Designing a nanobody against a DUF1905 domain-containing protein

This site on a DUF1905 domain-containing protein from Actinomycetota poses a mixed chemical problem. Tryptophan, phenylalanine and tyrosine rings lie across its strands and loops, interspersed with hydroxyl groups and positive charges. A binder has to cover the oily surfaces without leaving buried polar groups unpaired.

Target sequence: MWPLRARTGEGSTAVDVTGEIVHWRGPSPFHFVRLPDELAAEVAEVSRDVTYGWGMVPVDAALGATRWTTSLFPKNGGYLLPVKDVVRRTEGVDVGDVVTVSMEIRVRR

Starting nanobody sequence: QLQLVESGGGLVQAGGSMRLSCAASRNINDVVYGWHRQAPGKQRELVAKILGGNPDYADSVKGRFTISRDNTKNTVYLQMNSLKVEDTAVYYCAAFGLFTPDEYWGQGTQVTVSS

The predicted pose of the binder on its target:
């Protein structure tokens, strides 16, 4: 049972996202971890109550000792979890590394 | 802190082309830029968005519209080709924070497609 389905409108449980850090090249490069398909489907089910913008889902994220806020970015039927440059440098991770990010969906008022 | 100003709208015949511009007051890279549109009596709908040079499009405009960004000019463009009467709407430039839930909207520009 996924923790996301177990909670509605109150409290939240962190969920682990394990995946490879990937990189979008271009004039404004970004780094992401893609959510596994099962977790992405769960997020899509709950997202209508918490999204902003174009279906972006606000989360609190943690990798190792470093925390940041971000939003899950919907892409190709799934979600990408952005990883800030400062987080990558602080935790010593880069493109191609498999990492586990703890995330917690935030409820918007 | 971020201001968005649209330009380029107006009247165009069906089958024609038009380019919208959205000037941003700062060069901010940690936002998703994009265009929404709202026809009278309808809800706003996403048209196109771009993050870090990676575009996405609504199905209704895919293949006809192109979003792009010129970082040296702090400007986002929407090139609209093969325009249809149903593309008539007020088009809004928007930017949404990737790391904060900030929303920035322009004032909108009218696009009217006549048959």
């Amino acid at each position: 049972m996924w923790p996301l389905r177990a909670r509605t409108g109150e409290g939240s449980t962190a969920v682990d996202v394990t995946g490879e850090i990937v990189h979008w090249r271009g004039p404004s490069p970004f780094h992401f971890v893609r959510l596994p398909d099962e977790l992405a489907a769960e997020v899509a089910e709950v997202s209508r109550d918490v999204t902003y913008g174009w279906g972006m889902v606000p989360v609190d994220a943690a990798l190792g000792a470093t925390r940041w806020t971000t939003s899950l970015f919907p892409k190709n039927g799934g979600y990408l979890l952005p990883v800030k440059d400062v987080v990558r440098r602080t935790e010593g991770v880069d493109v191609g590394d498999v990492v586990t990010v703890s995330m917690e969906i935030r409820v918007r008022r | 802190q971020l201001q968005l100003v649209e330009s380029g709208g107006g009247l165009v015949q069906a089958g024609g082309s038009m380019r919208l511009s959205c000037a941003a007051s700062r060069n901010i890279n940690d936002v998703v830029y994009g265009w929404h549109r709202q026809a009278p009596g309808k809800q706003r709908e996403l048209v196109a968005k771009i993050l870090g040079g990676n575009p996405d499009y609504a199905d209704s405009v895919k293949g006809r519209f192109t979003i792009s960004r010129d970082n040296t000019k702090n400007t986002v463009y929407l090139q609209m080709n093969s325009l249809k009467v149903e593309d008539t709407a007020v088009y809004y430039c928007a930017a949404f924070g990737l790391f904060t839930p900030d929303e920035y909207w322009g004032q909108g520009t009218q696009v009217t497609v006549s048959s």

All the structures and binding effects described here are computed predictions, and none is measured. Each round makes substitutions in the reference, the best design so far. Substituted positions always belong to the binder, and the residues they touch to the target. Numbering runs sequentially along each chain, not by an antibody scheme.

Round 1. Gain, loss or no change from G to R at position 34, N to M at position 54 and F to Y at position 96? Binder G34 grazes target W54, N54 rests on W24, and F96 lies against G53 and W54. Result: A predicted loss, with no reliable pose. Arginine may be too bulky beside target W54, though any of the substitutions could be responsible.

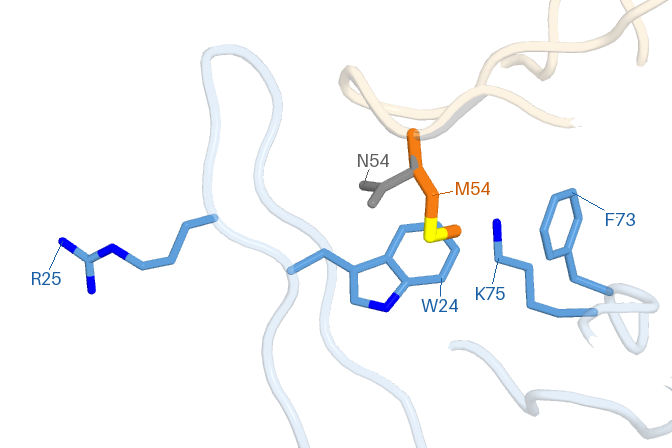
N to M at position 54, overlaid on the reference pose near target W24 and K75, with the old side chain gray, the new one orange and target residues blue. Only one of the repeated predictions is pictured each time, with dashes for its possible hydrogen bonds; some don't hold up in repeat predictions, and the text doesn't count them.

Round 2. Should I expect L to Q at position 51 and F to Q at position 99 to change binding or leave it intact? Binder L51 nestles among target W24, F30, F32 and F73, while F99 meets W68, T70, P82 and K84. Result: Expect a change for the worse. The variant cannot be placed confidently. Polar glutamine probably suits one or both of these largely hydrophobic patches poorly.

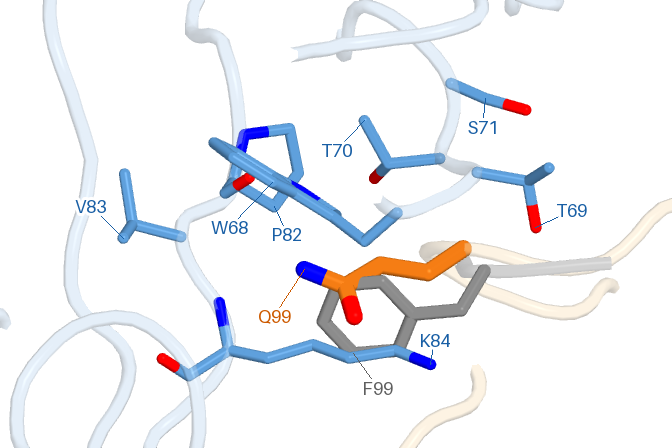
F to Q at position 99, overlaid on the reference pose near target W68, P82 and K84.

Round 3. What is the effect of N to D at position 29, D to E at position 56 and G to D at position 97? Binder N29 hydrogen-bonds to target S28, D56 forms a salt bridge with K75, and the G97 backbone bonds to Y52. Result: Strongly positive in the prediction, and this becomes the reference. E56 keeps the bridge and reaches target F73, while D29 and D97 lose the old hydrogen bonds. Binder K49 gains a bond to the target W54 backbone as H36 loses its bond to that residue. These mixed changes do not explain so large a gain.

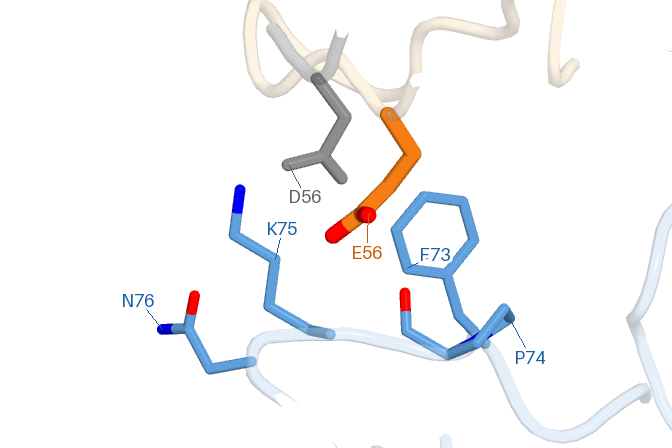
D to E at position 56, beside target F73 and K75.

Round 4. Does it hurt to substitute E to M at position 56, A to I at position 95 and E to M at position 103? Binder E56 pairs with target K75, A95 brushes W54, and E103 brushes Y52 and W54. Result: Yes, predicted binding suffers badly. No dependable pose emerges. Losing acidic groups near a site bearing positive charges may contribute, as may crowding by isoleucine.

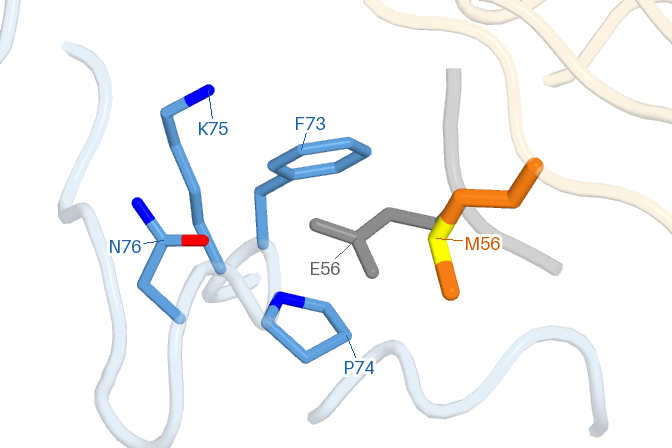
E to M at position 56, beside target F73 and K75.

Round 5. Gain, loss or no change from E to D at position 56, L to G at position 98 and E to F at position 103? Binder E56 touches target F73 and K75, and E103 makes only glancing contacts. L98 covers target F30 and bonds through its backbone to T70 and S71. Result: A large predicted loss, without a trustworthy pose. Glycine may both remove hydrophobic cover and loosen the backbone pairing, but its effect is not isolated.

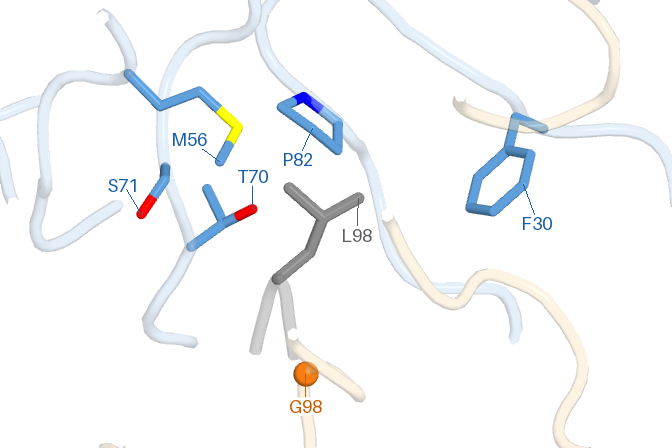
L to G at position 98, overlaid on the reference pose near target F30, T70 and S71.

Round 6. Should I expect G to S at position 53 and E to D at position 56 to alter binding? Binder G53 has no stable partner, while E56 touches target F73 and pairs with K75. Result: Expect a change for the better, and both substitutions carry forward. D56 keeps the salt bridge, S53 has no lasting contact, and binder F99 adds target V83. Serine might steady the CDR2 loop, but the contacts offer no clear explanation.

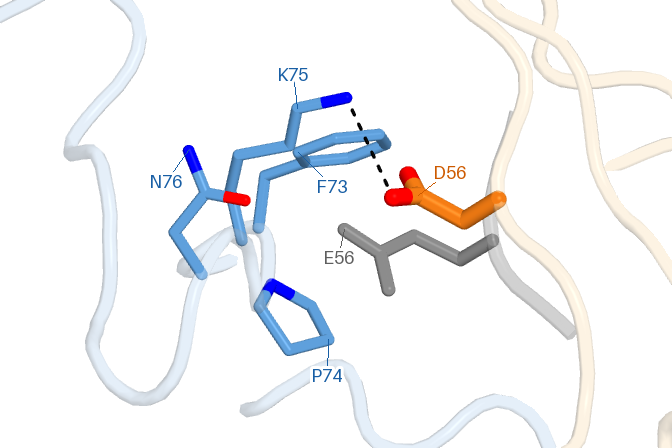
E to D at position 56, beside target F73 and K75.

Round 7. What is the effect of P to Q at position 55, A to M at position 95 and F to G at position 99? Binder P55 skims target K75, A95 skims W54, and F99 sits against W68, T70, P82, V83 and K84. Result: Strongly negative, as modelled. Q55 and M95 make little contact, and G99 offers only backbone hydrogen bonds, to target T69 and R106. Neighbouring L98 also loses contacts, suggesting that the missing ring helps seat CDR3.

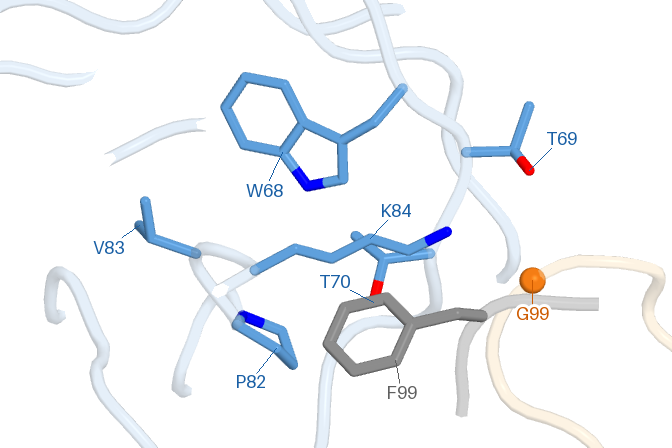
F to G at position 99, beside target W68, P82 and K84.

Round 8. Does binding suffer from D to T at position 29, D to G at position 97 and P to H at position 101? Binder D29 grazes target S28, D97 has no regular partner, and P101 lightly touches Y52, T69, S71 and R108. Result: No, predicted binding improves, giving a new reference. T29 settles against target S28, while G97 remains unengaged. H101 meets target P58, T69 and T70, hydrogen-bonding to S71 and the T70 backbone. These additions may outweigh the loss of binder D56's salt bridge, though no substitution earns the credit alone.

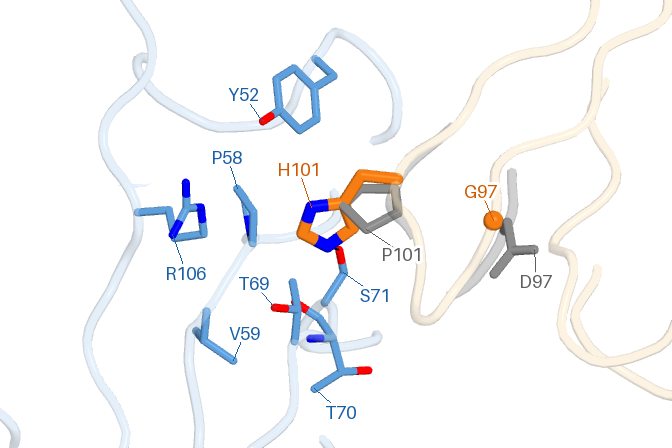
P to H at position 101 and D to G at position 97, with target Y52, P58, T70 and S71.

Round 9. Gain, loss or no change from K to S at position 49 and G to A at position 52? Binder K49 stretches across target W54, M56, F73 and P74 and bonds to the W54 backbone, while G52 grazes F30. Result: A computed loss. S49 holds no steady contact, and A52 only skims target S28 and F30. Serine is probably too short to replace lysine's hydrocarbon stem and bonding tip.

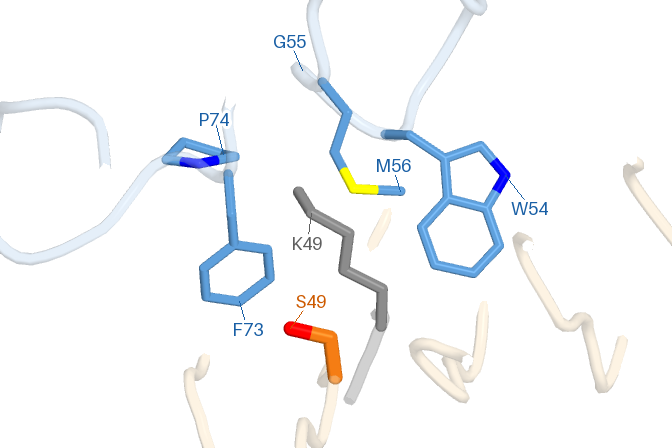
K to S at position 49, beside target W54, M56 and F73.

Round 10. Should I expect binding to change with D to I at position 30, L to Y at position 51 and H to R at position 101? Binder D30 brushes target F30, L51 occupies the aromatic cluster around F32, and H101 bonds to T70 and S71. Result: Expect it to be much worse. The pose is uncertain, so crowding of the cluster by tyrosine is only one possible cause.

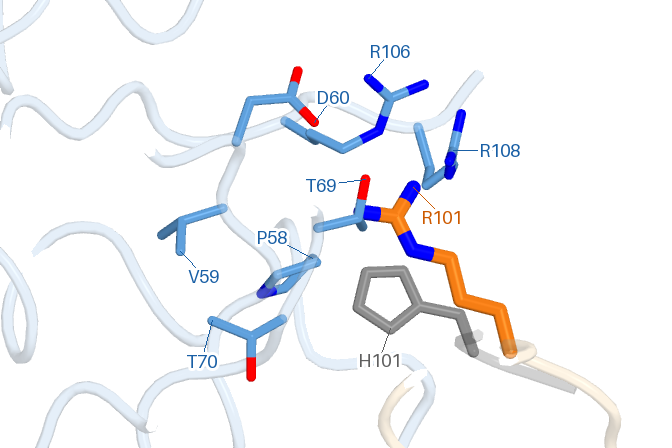
H to R at position 101, overlaid on the reference pose near target P58, T70 and R106.

Round 11. What is the effect, of F to M at position 96 and H to G at position 101? Binder F96 lies against target Y52, W54 and M56, and H101 engages P58 and T69 through S71. Result: Neutral by prediction, so the reference stays. M96 still covers target W54 and M56, while G101 has no stable contact. Histidine's bonds appear dispensable, unless methionine compensates for them.

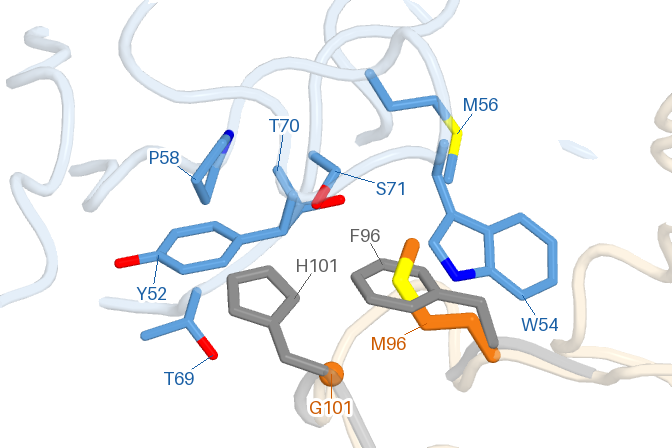
H to G at position 101 and F to M at position 96, with target W54, M56, P58 and T70.

Round 12. Does it hurt to combine F to M at position 96, H to Q at position 101 and D to A at position 102? Binder F96 covers the target W54 loop, H101 bonds to T70 and S71, and D102 has no steady partner. Result: No, predicted binding is essentially unchanged, and the reference stands. M96 keeps phenylalanine's partners, Q101 bonds to target Y52 and the T70 backbone, and A102 stays unengaged. Methionine again seems an adequate hydrophobic replacement.

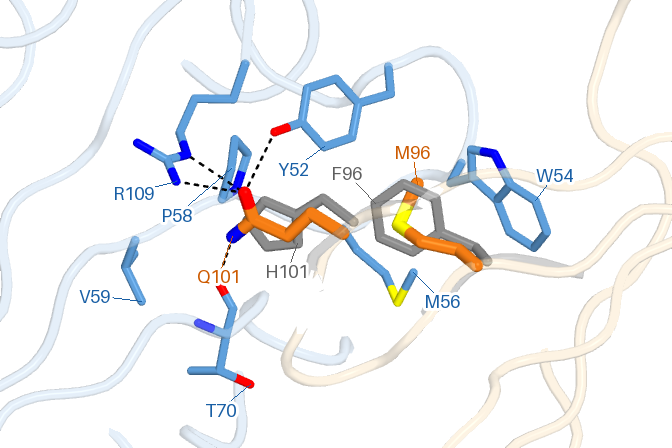
H to Q at position 101 and F to M at position 96, with target Y52, W54 and T70.

Round 13. Gain, loss or no change from L to Q at position 51, F to I at position 99 and E to Q at position 103? Binder L51 sits in the aromatic cluster, F99 covers the patch around target W68, and E103 hydrogen-bonds to W54. Result: A large predicted loss, with no convincing placement. Disturbing both hydrophobic contacts at once is a plausible cause.

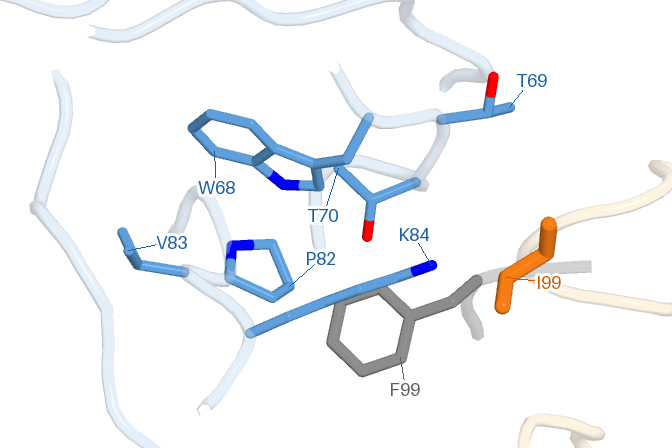
F to I at position 99, beside target W68, P82 and K84.

Round 14. Should I expect D to F at position 30, L to Y at position 51 and N to E at position 54 to preserve binding or change it? Binder D30 grazes target F30, L51 touches W24, F30, F32 and F73, and N54 meets W24 and bonds to K75. Result: Expect a sharp change for the worse. The new phenylalanine makes little contact, E54 forms a salt bridge with target K75, and Y51 gains S28 but loses F32. Binder K49 loses most of its packing, suggesting that the larger tyrosine may displace CDR2.

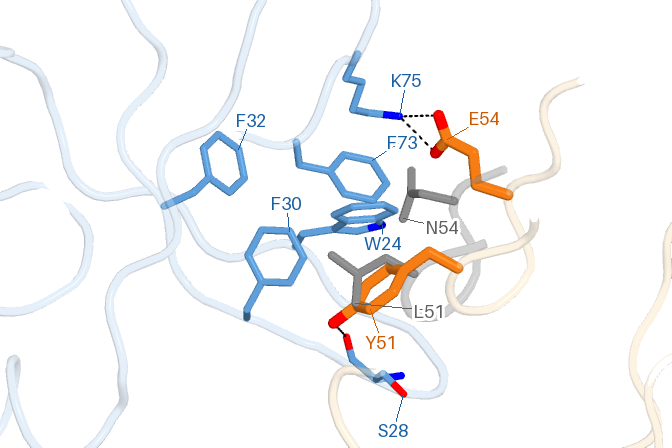
L to Y at position 51 and N to E at position 54, with target W24, F32, F73 and K75.

Round 15. What is the effect of Y to R at position 33 and N to S at position 54? Binder Y33 hardly reaches target W54, while N54 rests on W24 and bonds to K75. Result: Strongly negative, as computed. Both replacements keep those contacts, although binder K49 loses target M56 and F99 loses V83. Such small shifts leave the drop largely unexplained, but Y33 might support the nanobody's own loops.

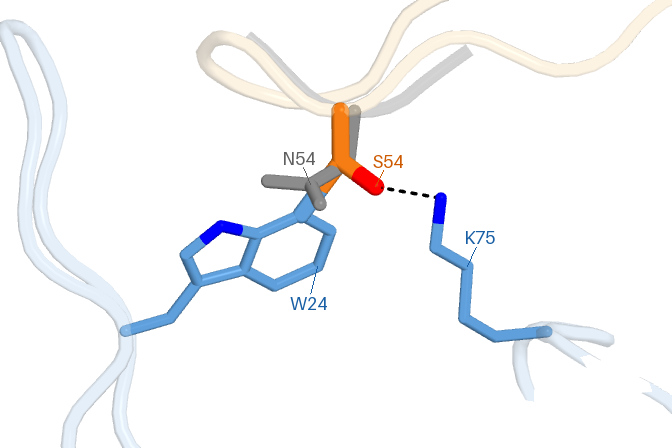
N to S at position 54, beside target W24 and K75.

Round 16. Is binding hurt by K to Q at position 49, F to H at position 96 and E to W at position 103? All three binder residues touch target W54, with K49 and E103 supplying hydrogen bonds. Result: Yes, predicted binding falls steeply. Q49 retains only target F73, H96 touches M56 and bonds to S71, and W103 lies on W54 and M56. The added tryptophan apparently cannot replace the packing and bonds lost around target W54.

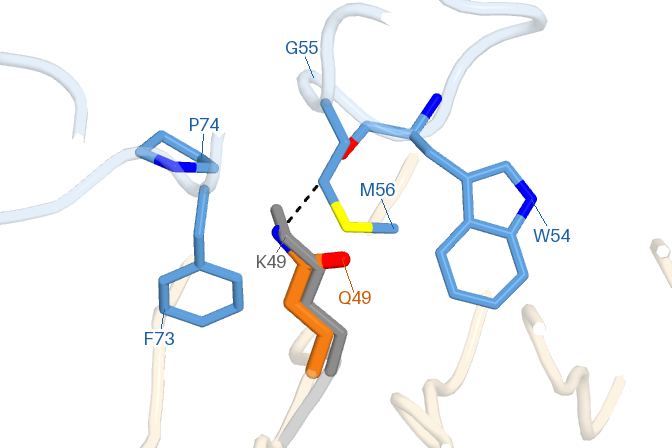
K to Q at position 49, beside target W54, M56 and F73.

Round 17. Gain, loss or no change from T to A at position 29, G to D at position 34 and N to D at position 54? Binder T29 touches target S28, G34 skims W54, and N54 engages W24 and K75. Result: A large computed loss, with the pose unresolved. As in round 1, position 34 may lack room for a charged side chain, but both rounds also alter binder N54.

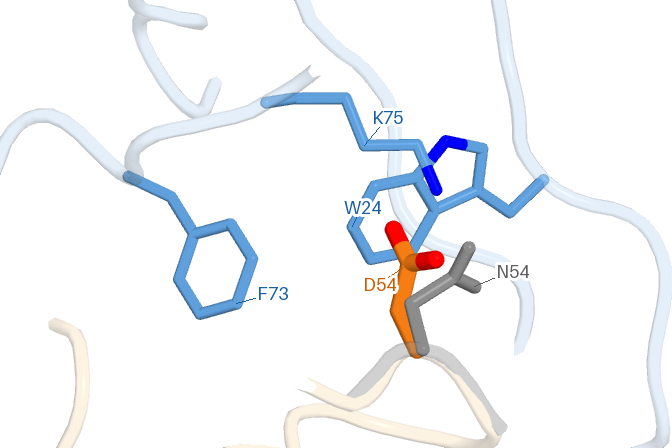
N to D at position 54, overlaid on the reference pose near target W24, F73 and K75.

Round 18. Should I expect K to F at position 49 and F to I at position 99 to change binding? Binder K49 spans target W54, M56, F73 and P74, and F99 covers the W68 patch. Result: Expect it to be far worse. F49 keeps the packing but cannot supply lysine's hydrogen bond. I99 only brushes target T69 and K84, and binder L98 loses F30 and its bond to T70. Branched isoleucine probably fills this patch poorly, although either substitution could contribute.

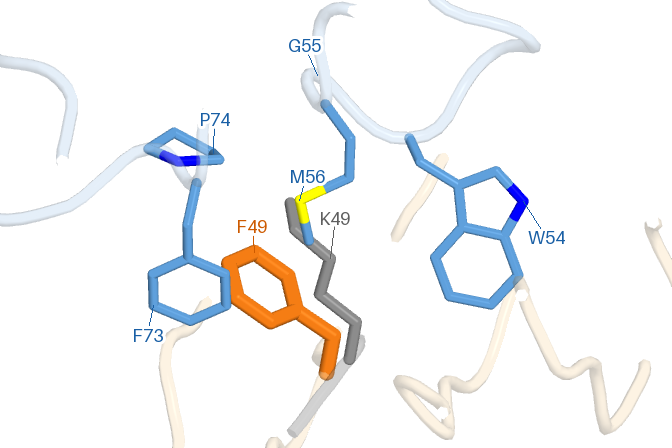
K to F at position 49, beside target W54, M56 and F73.

The best design comes from round 8, with a confidently modelled interface and far better predicted binding than the start. It carries N to T at position 29, G to S at position 53 and P to H at position 101. Positions 56 and 97 are back to their original residues.

Final sequence: QLQLVESGGGLVQAGGSMRLSCAASRNITDVVYGWHRQAPGKQRELVAKILGSNPDYADSVKGRFTISRDNTKNTVYLQMNSLKVEDTAVYYCAAFGLFTHDEYWGQGTQVTVSS

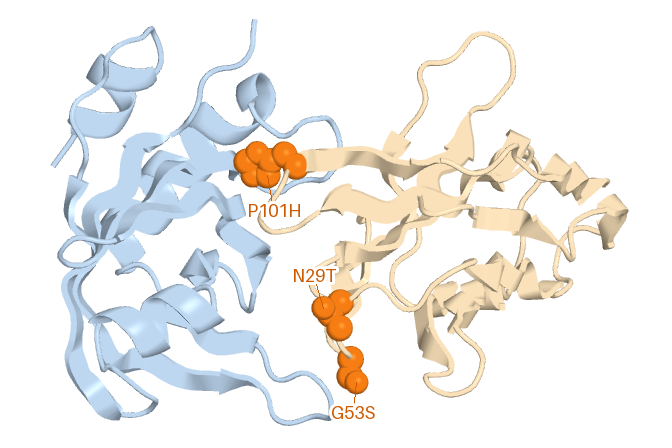
The final complex, with the target pale blue, the binder pale orange and side chains that differ from the start as orange spheres.

What does this target want from a binder? The predictions favor well-fitted cover of its aromatic patches, although every round combines substitutions, so individual preferences remain inferences. Binder L51 supplies a medium aliphatic side chain for target W24, F30, F32 and F73. F99 supplies a broad ring for the W68 and P82 patch, while L98 adds hydrophobic cover and backbone bonds to T70 and S71. Target W54 is surrounded by binder V32, H36, L46, A94 and F96, with hydrogen bonds from E103 and the long K49 side chain.

The favored design also has small polar residues at binder positions 29 and 53. Methionine at 96 appears tolerated alongside glycine or glutamine at 101, and a salt bridge to target K75 seems optional. The predictions argue against glutamine or tyrosine at 51, shrinking L98 or F99, replacing K49, and putting charges at 33 or 34.